Minibinder variants against a Chryseobacterium cyclic nucleotide-binding domain-containing protein

The target is a cyclic nucleotide-binding domain-containing protein from the Chryseobacterium group.

Target sequence: MLEQFAHFSDVEIQFFNKNICKKYVDKSEILSKEGEVSKSIFFIVKGSFYQSYHNAREEEIITDLHLENEWAFNLESLVSQKPAKATLKAFERSEVMELTLDSLHTLINISNKFLQFNKLLISNPKLRFYDENMNPAEQYNYILKTRPQLIQTFPLSMIASYLKMRPETLSRIRANVSF

Starting binder: GKSKPQEMFEELEKLIKEGKDENSVLIPFFFLSYFKKQYELSLKDEELGKEYKKYYEKAKKEFDEFLEEYLKRQ

Here is the predicted structure of the unmutated complex.
């Protein structure tokens, strides 16, 4: 993982490994709760996660979907240090590596190379989403092209919520795409 | 040459030019944390501390601009 994006020495990798915490997480277990200020990022070694909140009508709204080999965190809360607006929760039994902001500061003080850690987070395959010119079918095709495992991991209703469309709309789009 | 704070700020500028997505707000965020911490560590060295404070303020300006743009897209 770390070797993919920067030329870290074996010693630097050892420091990194000393500053992460491996965790096994059960289905539906919460890693970061709405209302809490985010202090960590999580690398998904195995499994999958999502972020959501409940609106005024008690409906669950999906804000983020996270796949294996991706980083999961509440970016807004992390960078603003304001309470998170969504809960980060395991979709299935998972294994993660947790890196706290305090641990990141420690690593950066050991070696400047850890300032390039953002390259690992930026280069993760994420839906670069809401080109305002994309219709629903184009949005779905963009996901198929850039994050196909998302379709295989999460149920249609969660993907539809994530794409801000009704499940019926997504169902029709899926039925017409794979010919 | 260049002082360490100047070198690090130039690295920030290089990485900002390379960043292209909403997660790019993490670039100035990590550097802001770095400059803040180095300023705190340098309080007994007045000249070094002033330089780290200078680059903290510059990094904060970059971060505030990125954060504002990021929040507009949410």
């Amino acid at each position: 993982m770390l070797e993919q994006f920067a030329h870290f020495s074996d010693v630097e990798i050892q420091f990194f490994n000393k500053n992460i915490c491996k965790k096994y997480v059960d289905k539906s277990e919460i890693l970061s709760k709405e209302g809490e200020v985010s202090k960590s990022i999580f690398f998904i070694v195995k499994g999958s996660f999502y972020q959501s909140y409940h609106n005024a009508r008690e409906e669950e709204i999906i804000t983020d979907l996270h796949l294996e080999n991706e980083w999961a965190f509440n970016l807004e809360s992390l960078v603003s240090q304001k309470p998170a607006k969504a809960t980060l929760k395991a979709f299935e039994r998972s294994e993660v590596m947790e890196l706290t902001l305090d641990s990141l500061h420690t690593l950066i003080n050991i070696s400047n190379k850890f300032l390039q850690f953002n390259k690992l987070l930026i280069s993760n395959p994420k839906l670069r989403f809401y080109d305002e010119n994309m219709n629903p079918a184009e949005q779905y095709n963009y996901i198929l092209k850039t994050r196909p495992q998302l379709i295989q991991t999460f149920p249609l209703s969660m993907i539809a919520s994530y794409l801000k469309m009704r499940p019926e709309t997504l169902s029709r789009i899926r039925a017409n795409v794979s010919f | 040459g260049k002082s360490k704070p100047q070198e690090m700020f130039e690295e920030l500028e290089k990485l900002i030019k390379e960043g292209k997505d909403e997660n790019s707000v993490l670039i100035p965020f990590f550097f802001l944390s770095y400059f803040k911490k180095q300023y705190e560590l340098s309080l007994k060295d007045e000249e070094l501390g002033k330089e780290y404070k200078k680059y903290y303020e510059k990094a904060k300006k970059e971060f505030d601009e990125f954060l504002e743009e990021y929040l507009k897209r949410q």

All structures and outcomes here are computed predictions, and no binding has been measured.

The first mutant is Leu71Phe, in helix 3 of the binder, where the leucine rests against target Glu76. Predicted affinity is far lower than for the starting design, which remains the current lead. The mutant cannot be placed on the target with confidence; perhaps a rigid aromatic ring does not fit where the leucine does.

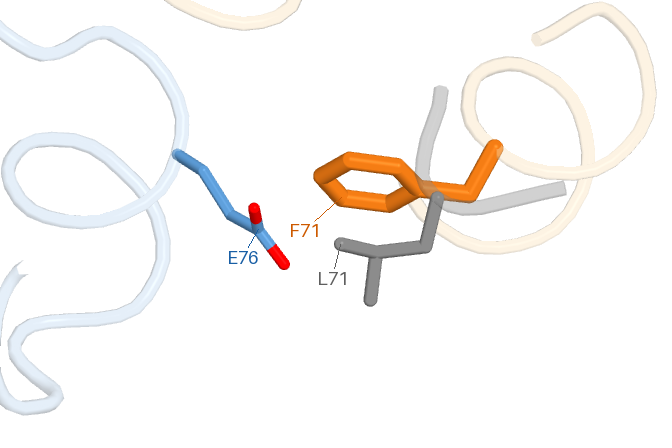
Leu71Phe beside target Glu76, with the old side chain in gray, the new one in orange and the target residue in blue. Throughout, dashed lines are the polar contacts of just the one model drawn; a bond that most other predictions lack is treated as absent in the text.

Asp21Tyr replaces a helix 1 aspartate that only grazes target Ile122. Computed binding goes down. The tyrosine finds no lasting partner, while binder Tyr34 gains a hydrogen bond to target Asn109 and binder Phe30 leaves target Phe117. These contacts do not clearly explain the loss.

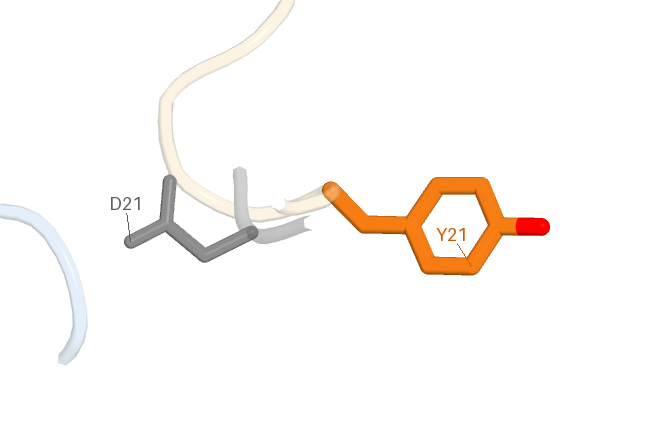
Asp21Tyr, with the old binder overlaid on the new pose and no target residue near enough to draw.

Phe29Leu/Phe31Tyr/Ser33Asn/Lys37Gln alters helix 2. In the current lead, Phe29 lies against target Leu78, Val79 and Leu101, Phe31 meets target Leu115, Ser33 hydrogen-bonds to target His105, and Lys37 brushes target Asn109. The calculation strongly disfavors this mutant. No reliable pose emerges. Less hydrophobic surface at 29 or extra bulk at 33 could be responsible, but the effects cannot be separated.

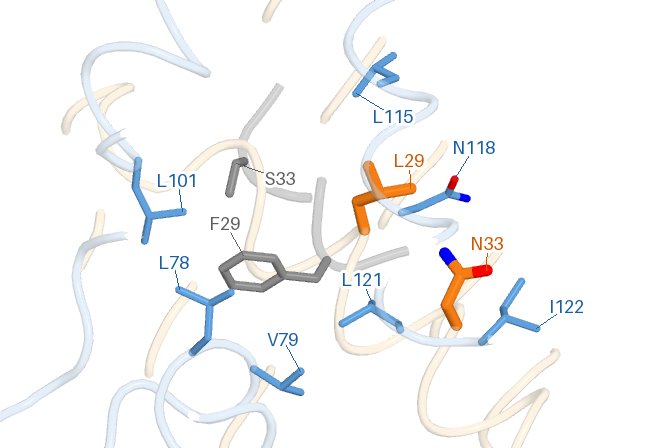
Phe29Leu and Ser33Asn with target Leu78, Val79, Leu101 and neighboring residues.

Ile27Thr changes a helix 2 residue that sits against target Asn118 and Ile122. Predicted affinity is about the same, and the current lead stays. The threonine keeps only a faint contact with target Asn118, which suggests that the isoleucine's packing contributes little.

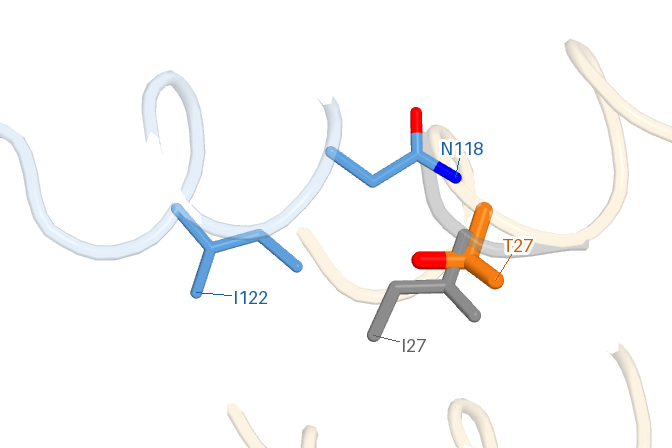
Ile27Thr with target Asn118 and Ile122.

Further along helix 2, Gln38Phe removes a glutamine that hydrogen-bonds to target Asn109. Computed binding hardly moves, so the replacement is not kept. The ring settles against target His105 and Asn109, and binder Lys4 also reaches that asparagine, but binder Met8 loses target Asn112 and Leu115. The gains and losses may cancel.

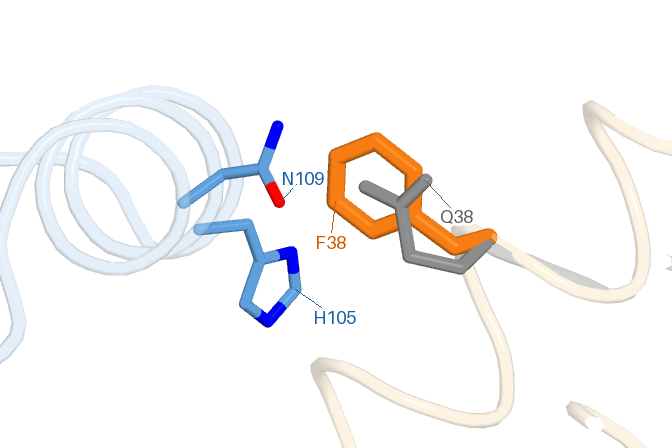
Gln38Phe with target His105 and Asn109, the old binder overlaid on the new pose.

Lys4Leu replaces a helix 1 lysine in marginal contact with target Asn112. The calculation has no real preference, and the lysine stays. The leucine's contact is equally marginal, as might be expected at the rim of an interface.

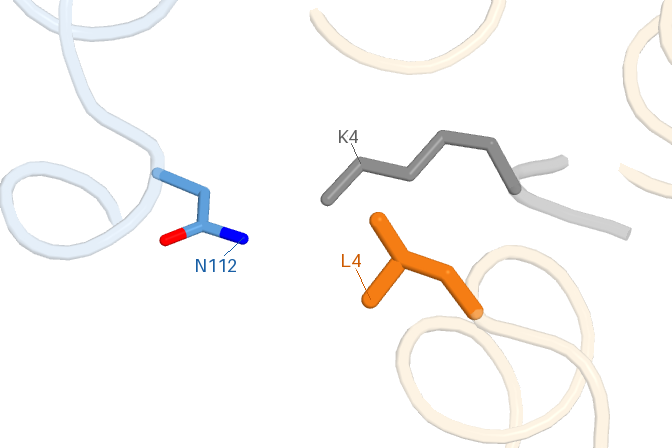
Lys4Leu near target Asn112.

Phe63Tyr adds a hydroxyl to a helix 3 ring that leans on target Val79. Predicted affinity is much higher, and this mutant becomes the current lead. The tyrosine hydrogen-bonds to the backbone of target Val79. Binder Leu26 now touches that valine too, and binder Glu22 forms a salt bridge with target Arg128. The hydroxyl probably anchors helix 3 through a directional bond that a phenylalanine side chain cannot make.

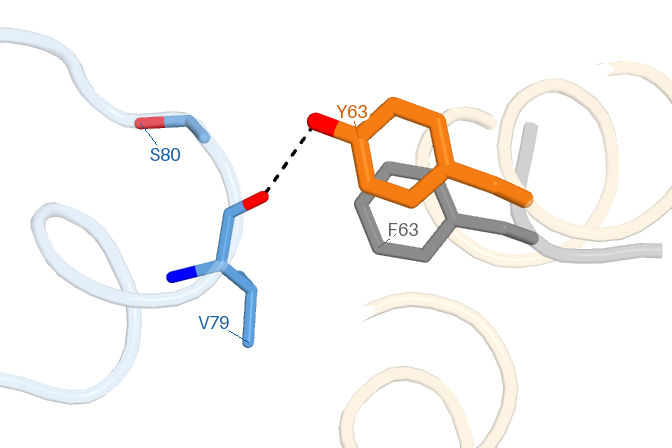
Phe63Tyr with target Val79 and Ser80.

Asp21Lys/Ser24Gly/Ile27Gly/Phe31Tyr spans helix 1, the following loop and helix 2. Asp21 and Ser24 skim target Ile122, Ile27 contacts target Asn118 and Ile122, and Phe31 meets target Leu115. Computed binding goes up, and all four replacements join Tyr63 in the current lead. Lys21 and Gly24 have no stable partners, Gly27 just reaches target Asn118, and Tyr31 stays on target Leu115. The pose shifts: binder Leu26 gains target Asn118, and a salt bridge from binder Arg73 to target Asp131 appears as the one from binder Glu22 disappears. Smaller side chains may let the binder settle differently, though no single replacement can be credited.

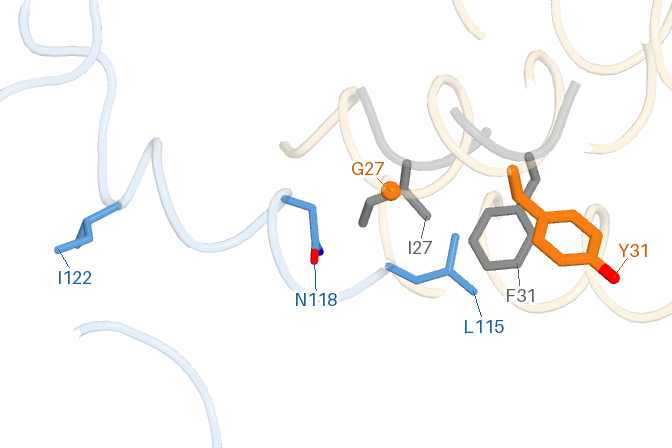
Ile27Gly and Phe31Tyr with target Leu115, Asn118 and Ile122.

Leu71Lys puts a positive charge in place of the leucine lying against target Glu76. It is strongly disfavored by the calculation. The lysine forms no salt bridge with the glutamate or any other steady contact, and binder Leu67 loses target Val79. Together with Leu71Phe, this suggests that the position needs a medium-sized aliphatic side chain, despite its acidic neighbor.

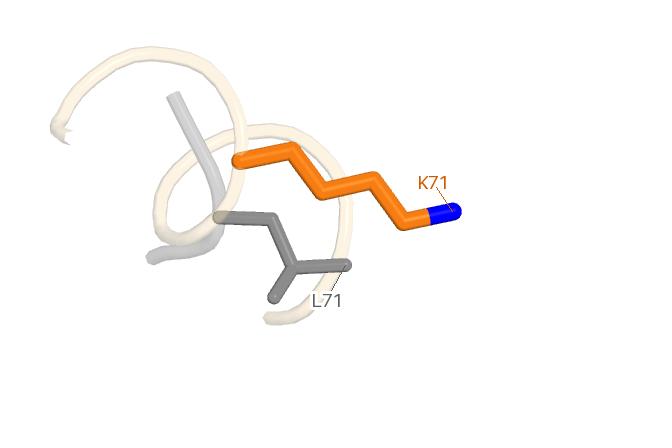
Leu71Lys, with the old binder overlaid on the new pose and no target residue within drawing range.

Gly27Asp/Ser33Thr/Tyr34Ile lies within helix 2. Gly27 grazes target Asn118, Ser33 hydrogen-bonds to target His105 through both side chain and backbone, and Tyr34 covers target His105, Ile108 and Asn109, with a hydrogen bond to the last. Computed binding falls sharply. The binder adopts a different pose, with Asp27 on target Val79, Ile34 on target Leu115 and Thr33 scarcely reaching target His105. Losing the hold of residues 33 and 34 is a plausible cause, as is bringing a charge to a largely hydrophobic surface.

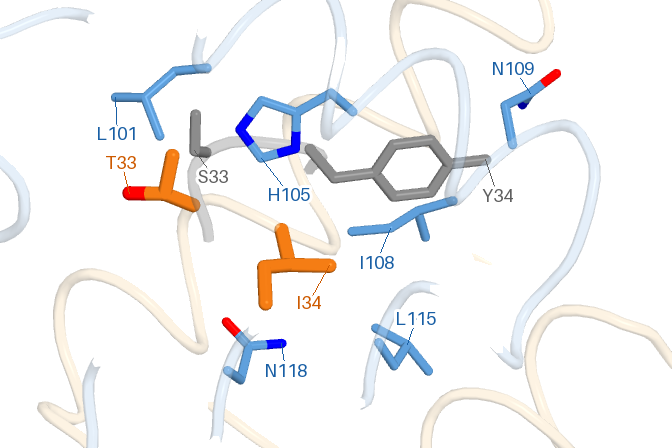
Tyr34Ile and Ser33Thr with target His105, Ile108, Asn109, Leu115 and nearby residues.

Tyr63Phe removes the hydroxyl that bonds to the backbone of target Val79. Predicted affinity is far lower than for the current lead. The phenylalanine makes only slight contact with the valine, and binder Arg73 loses its salt bridge to target Asp131. This mirrors Phe63Tyr and supports the idea that the hydrogen bond holds helix 3 in place.

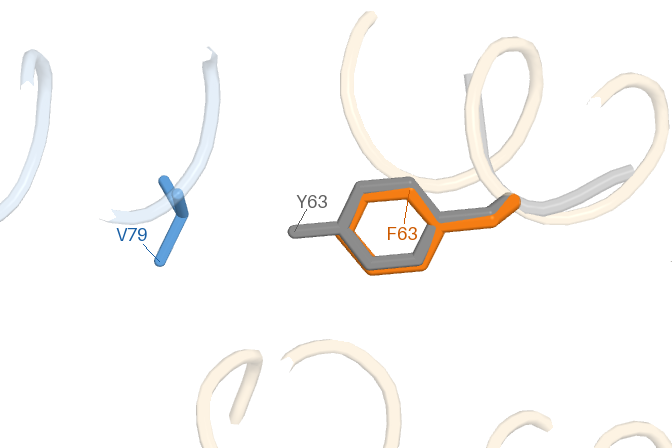
Tyr63Phe beside target Val79.

The next mutant is Asn23Leu/Tyr31Lys/Ser33Asn/Gln74His. Loop residue Asn23 lightly touches target Leu127 and Asp131, Tyr31 rests on target Leu115, and Ser33 and the terminal Gln74 hydrogen-bond to target His105 and Asn124, respectively. The calculation disfavors the combination by a wide margin. Its pose is too uncertain for contacts to be read. It shares Ser33Asn with the earlier helix 2 mutant that could not be placed, which casts suspicion on that replacement without isolating it.

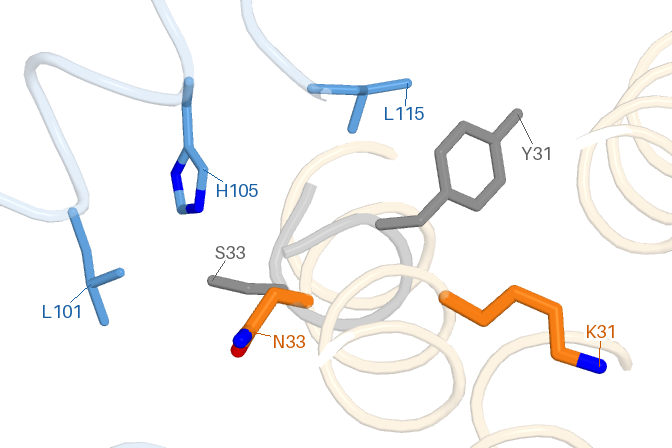
Ser33Asn and Tyr31Lys, laid onto the earlier design's pose, with target Leu101, His105 and Leu115.

Asn23Met/Leu26Val/Tyr31Ile/Ser33Glu revisits three of those positions and shortens Leu26, which nestles among target Phe73, Leu75, Asn118 and Leu121. Computed binding drops steeply. In a shifted pose, Met23 reaches target Phe129 and Ile31 keeps target Leu115, but Val26 retains only target Phe73 and Leu121, and Glu33 leaves target His105. The losses at 26 and 33 seem the likeliest causes, although their shares are unknown.

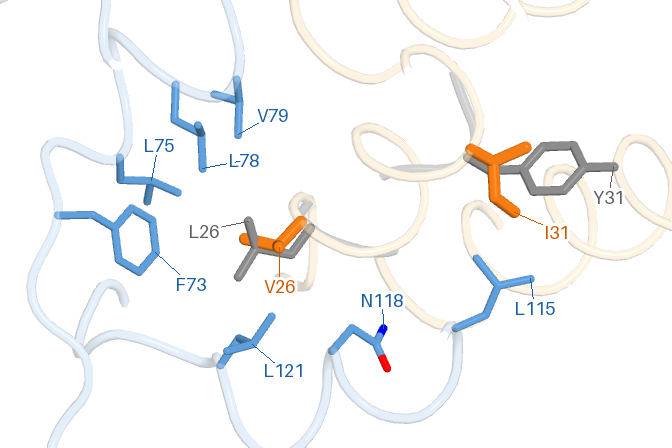
Leu26Val and Tyr31Ile with target Phe73, Leu75, Leu115, Leu121 and surrounding residues.

Leu26Thr changes only that helix 2 leucine, in the same mostly hydrophobic cluster. The result is a much lower predicted affinity. The pose shifts, and the threonine's only contact is a backbone-to-backbone hydrogen bond with target Leu121. A short, polar side chain apparently cannot replace the packing that leucine supplies.

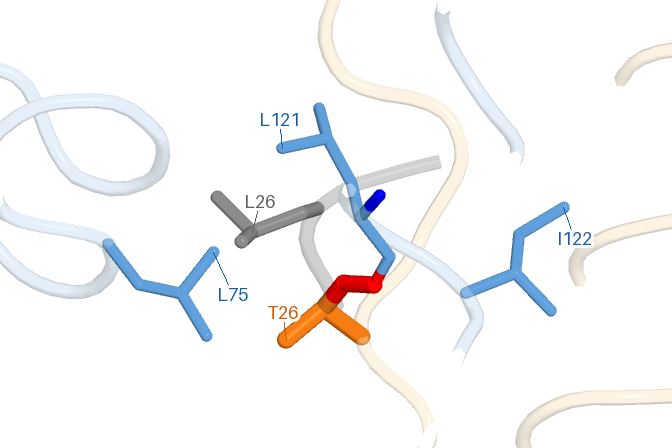
Leu26Thr with target Leu75, Leu121 and Ile122, the old binder overlaid on the new pose.

Ser33Lys replaces just the serine bonded to target His105. Computed binding goes down a long way. The lysine still lies against the histidine but makes neither hydrogen bond, while binder Leu26 loses target Phe73 and binder Phe29 loses target Leu78. Every mutant that replaces this serine is strongly disfavored, so its small size and hydroxyl probably both help to seat helix 2.

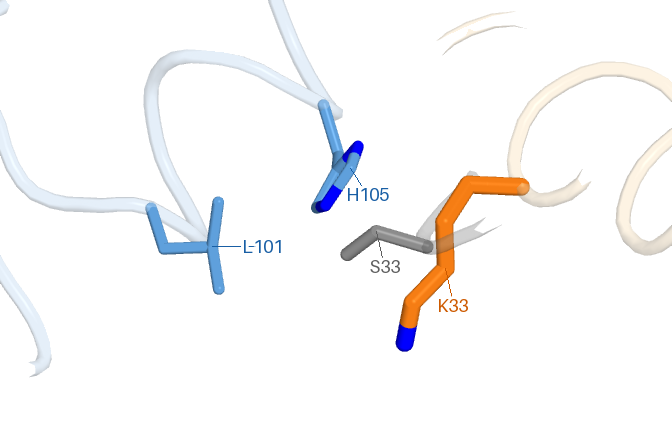
Ser33Lys with target Leu101 and His105.

Gly24Ser/Tyr31Phe/Gln74Asn restores two starting residues and shortens the terminal side chain. Gly24 has no steady partner, Tyr31 contacts target Leu115, and Gln74 hydrogen-bonds to target Asn124. This mutant is favored by the calculation and becomes the current lead. Ser24 also lacks a partner, Phe31 keeps target Leu115, and Asn74 merely brushes target Tyr130, while the salt bridge from binder Arg73 is lost. The contacts do not account for the gain.

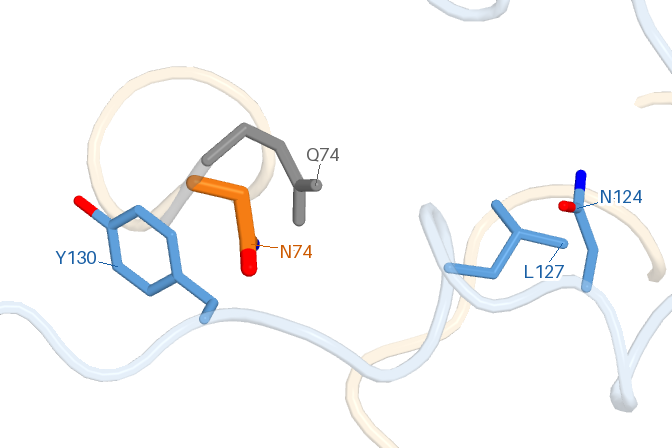
Gln74Asn with target Asn124, Leu127 and Tyr130.

That mutant is the best of the series, with a predicted affinity far above the start and a confidently modelled interface. Its net changes are Asp21Lys/Ile27Gly/Phe63Tyr/Gln74Asn.

Final binder: GKSKPQEMFEELEKLIKEGKKENSVLGPFFFLSYFKKQYELSLKDEELGKEYKKYYEKAKKEYDEFLEEYLKRN

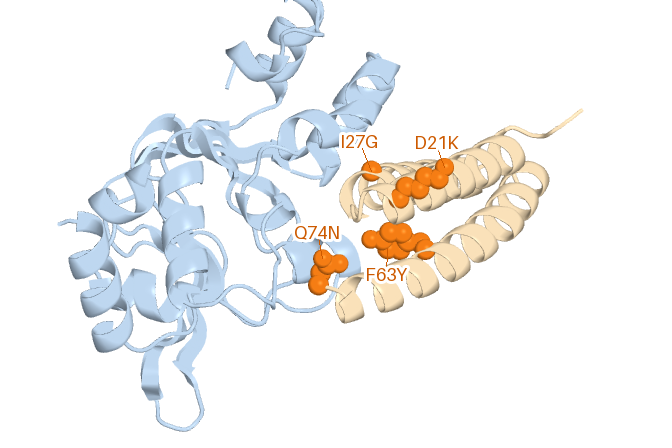
The whole final complex, with the target in pale blue, the binder in pale orange and side chains that differ from the start as orange spheres.

The predictions favor a binder whose helix 2 presents a hydrophobic face with hydrogen bonds alongside it. Leucine suits position 26, against target Phe73, Leu75 and Leu121, and a small serine suits position 33, against target His105. Aromatic residues at 29, 30, 31 and 34 cover target Leu78, Leu101, Leu104, Ile108 and Leu115, though none is tested alone; both phenylalanine and tyrosine appear at 31 in favored mutants. On helix 3, the calculation prefers tyrosine at 63, bonded to the backbone of target Val79, and leucine at 71, against target Glu76.

Binder positions 4, 27 and 38 each accept a single replacement with little predicted effect. The changes to avoid, according to the predictions, are a short polar residue at 26, a larger residue at 33, loss of the hydroxyl at 63, phenylalanine or lysine at 71 and, less severely, tyrosine at 21.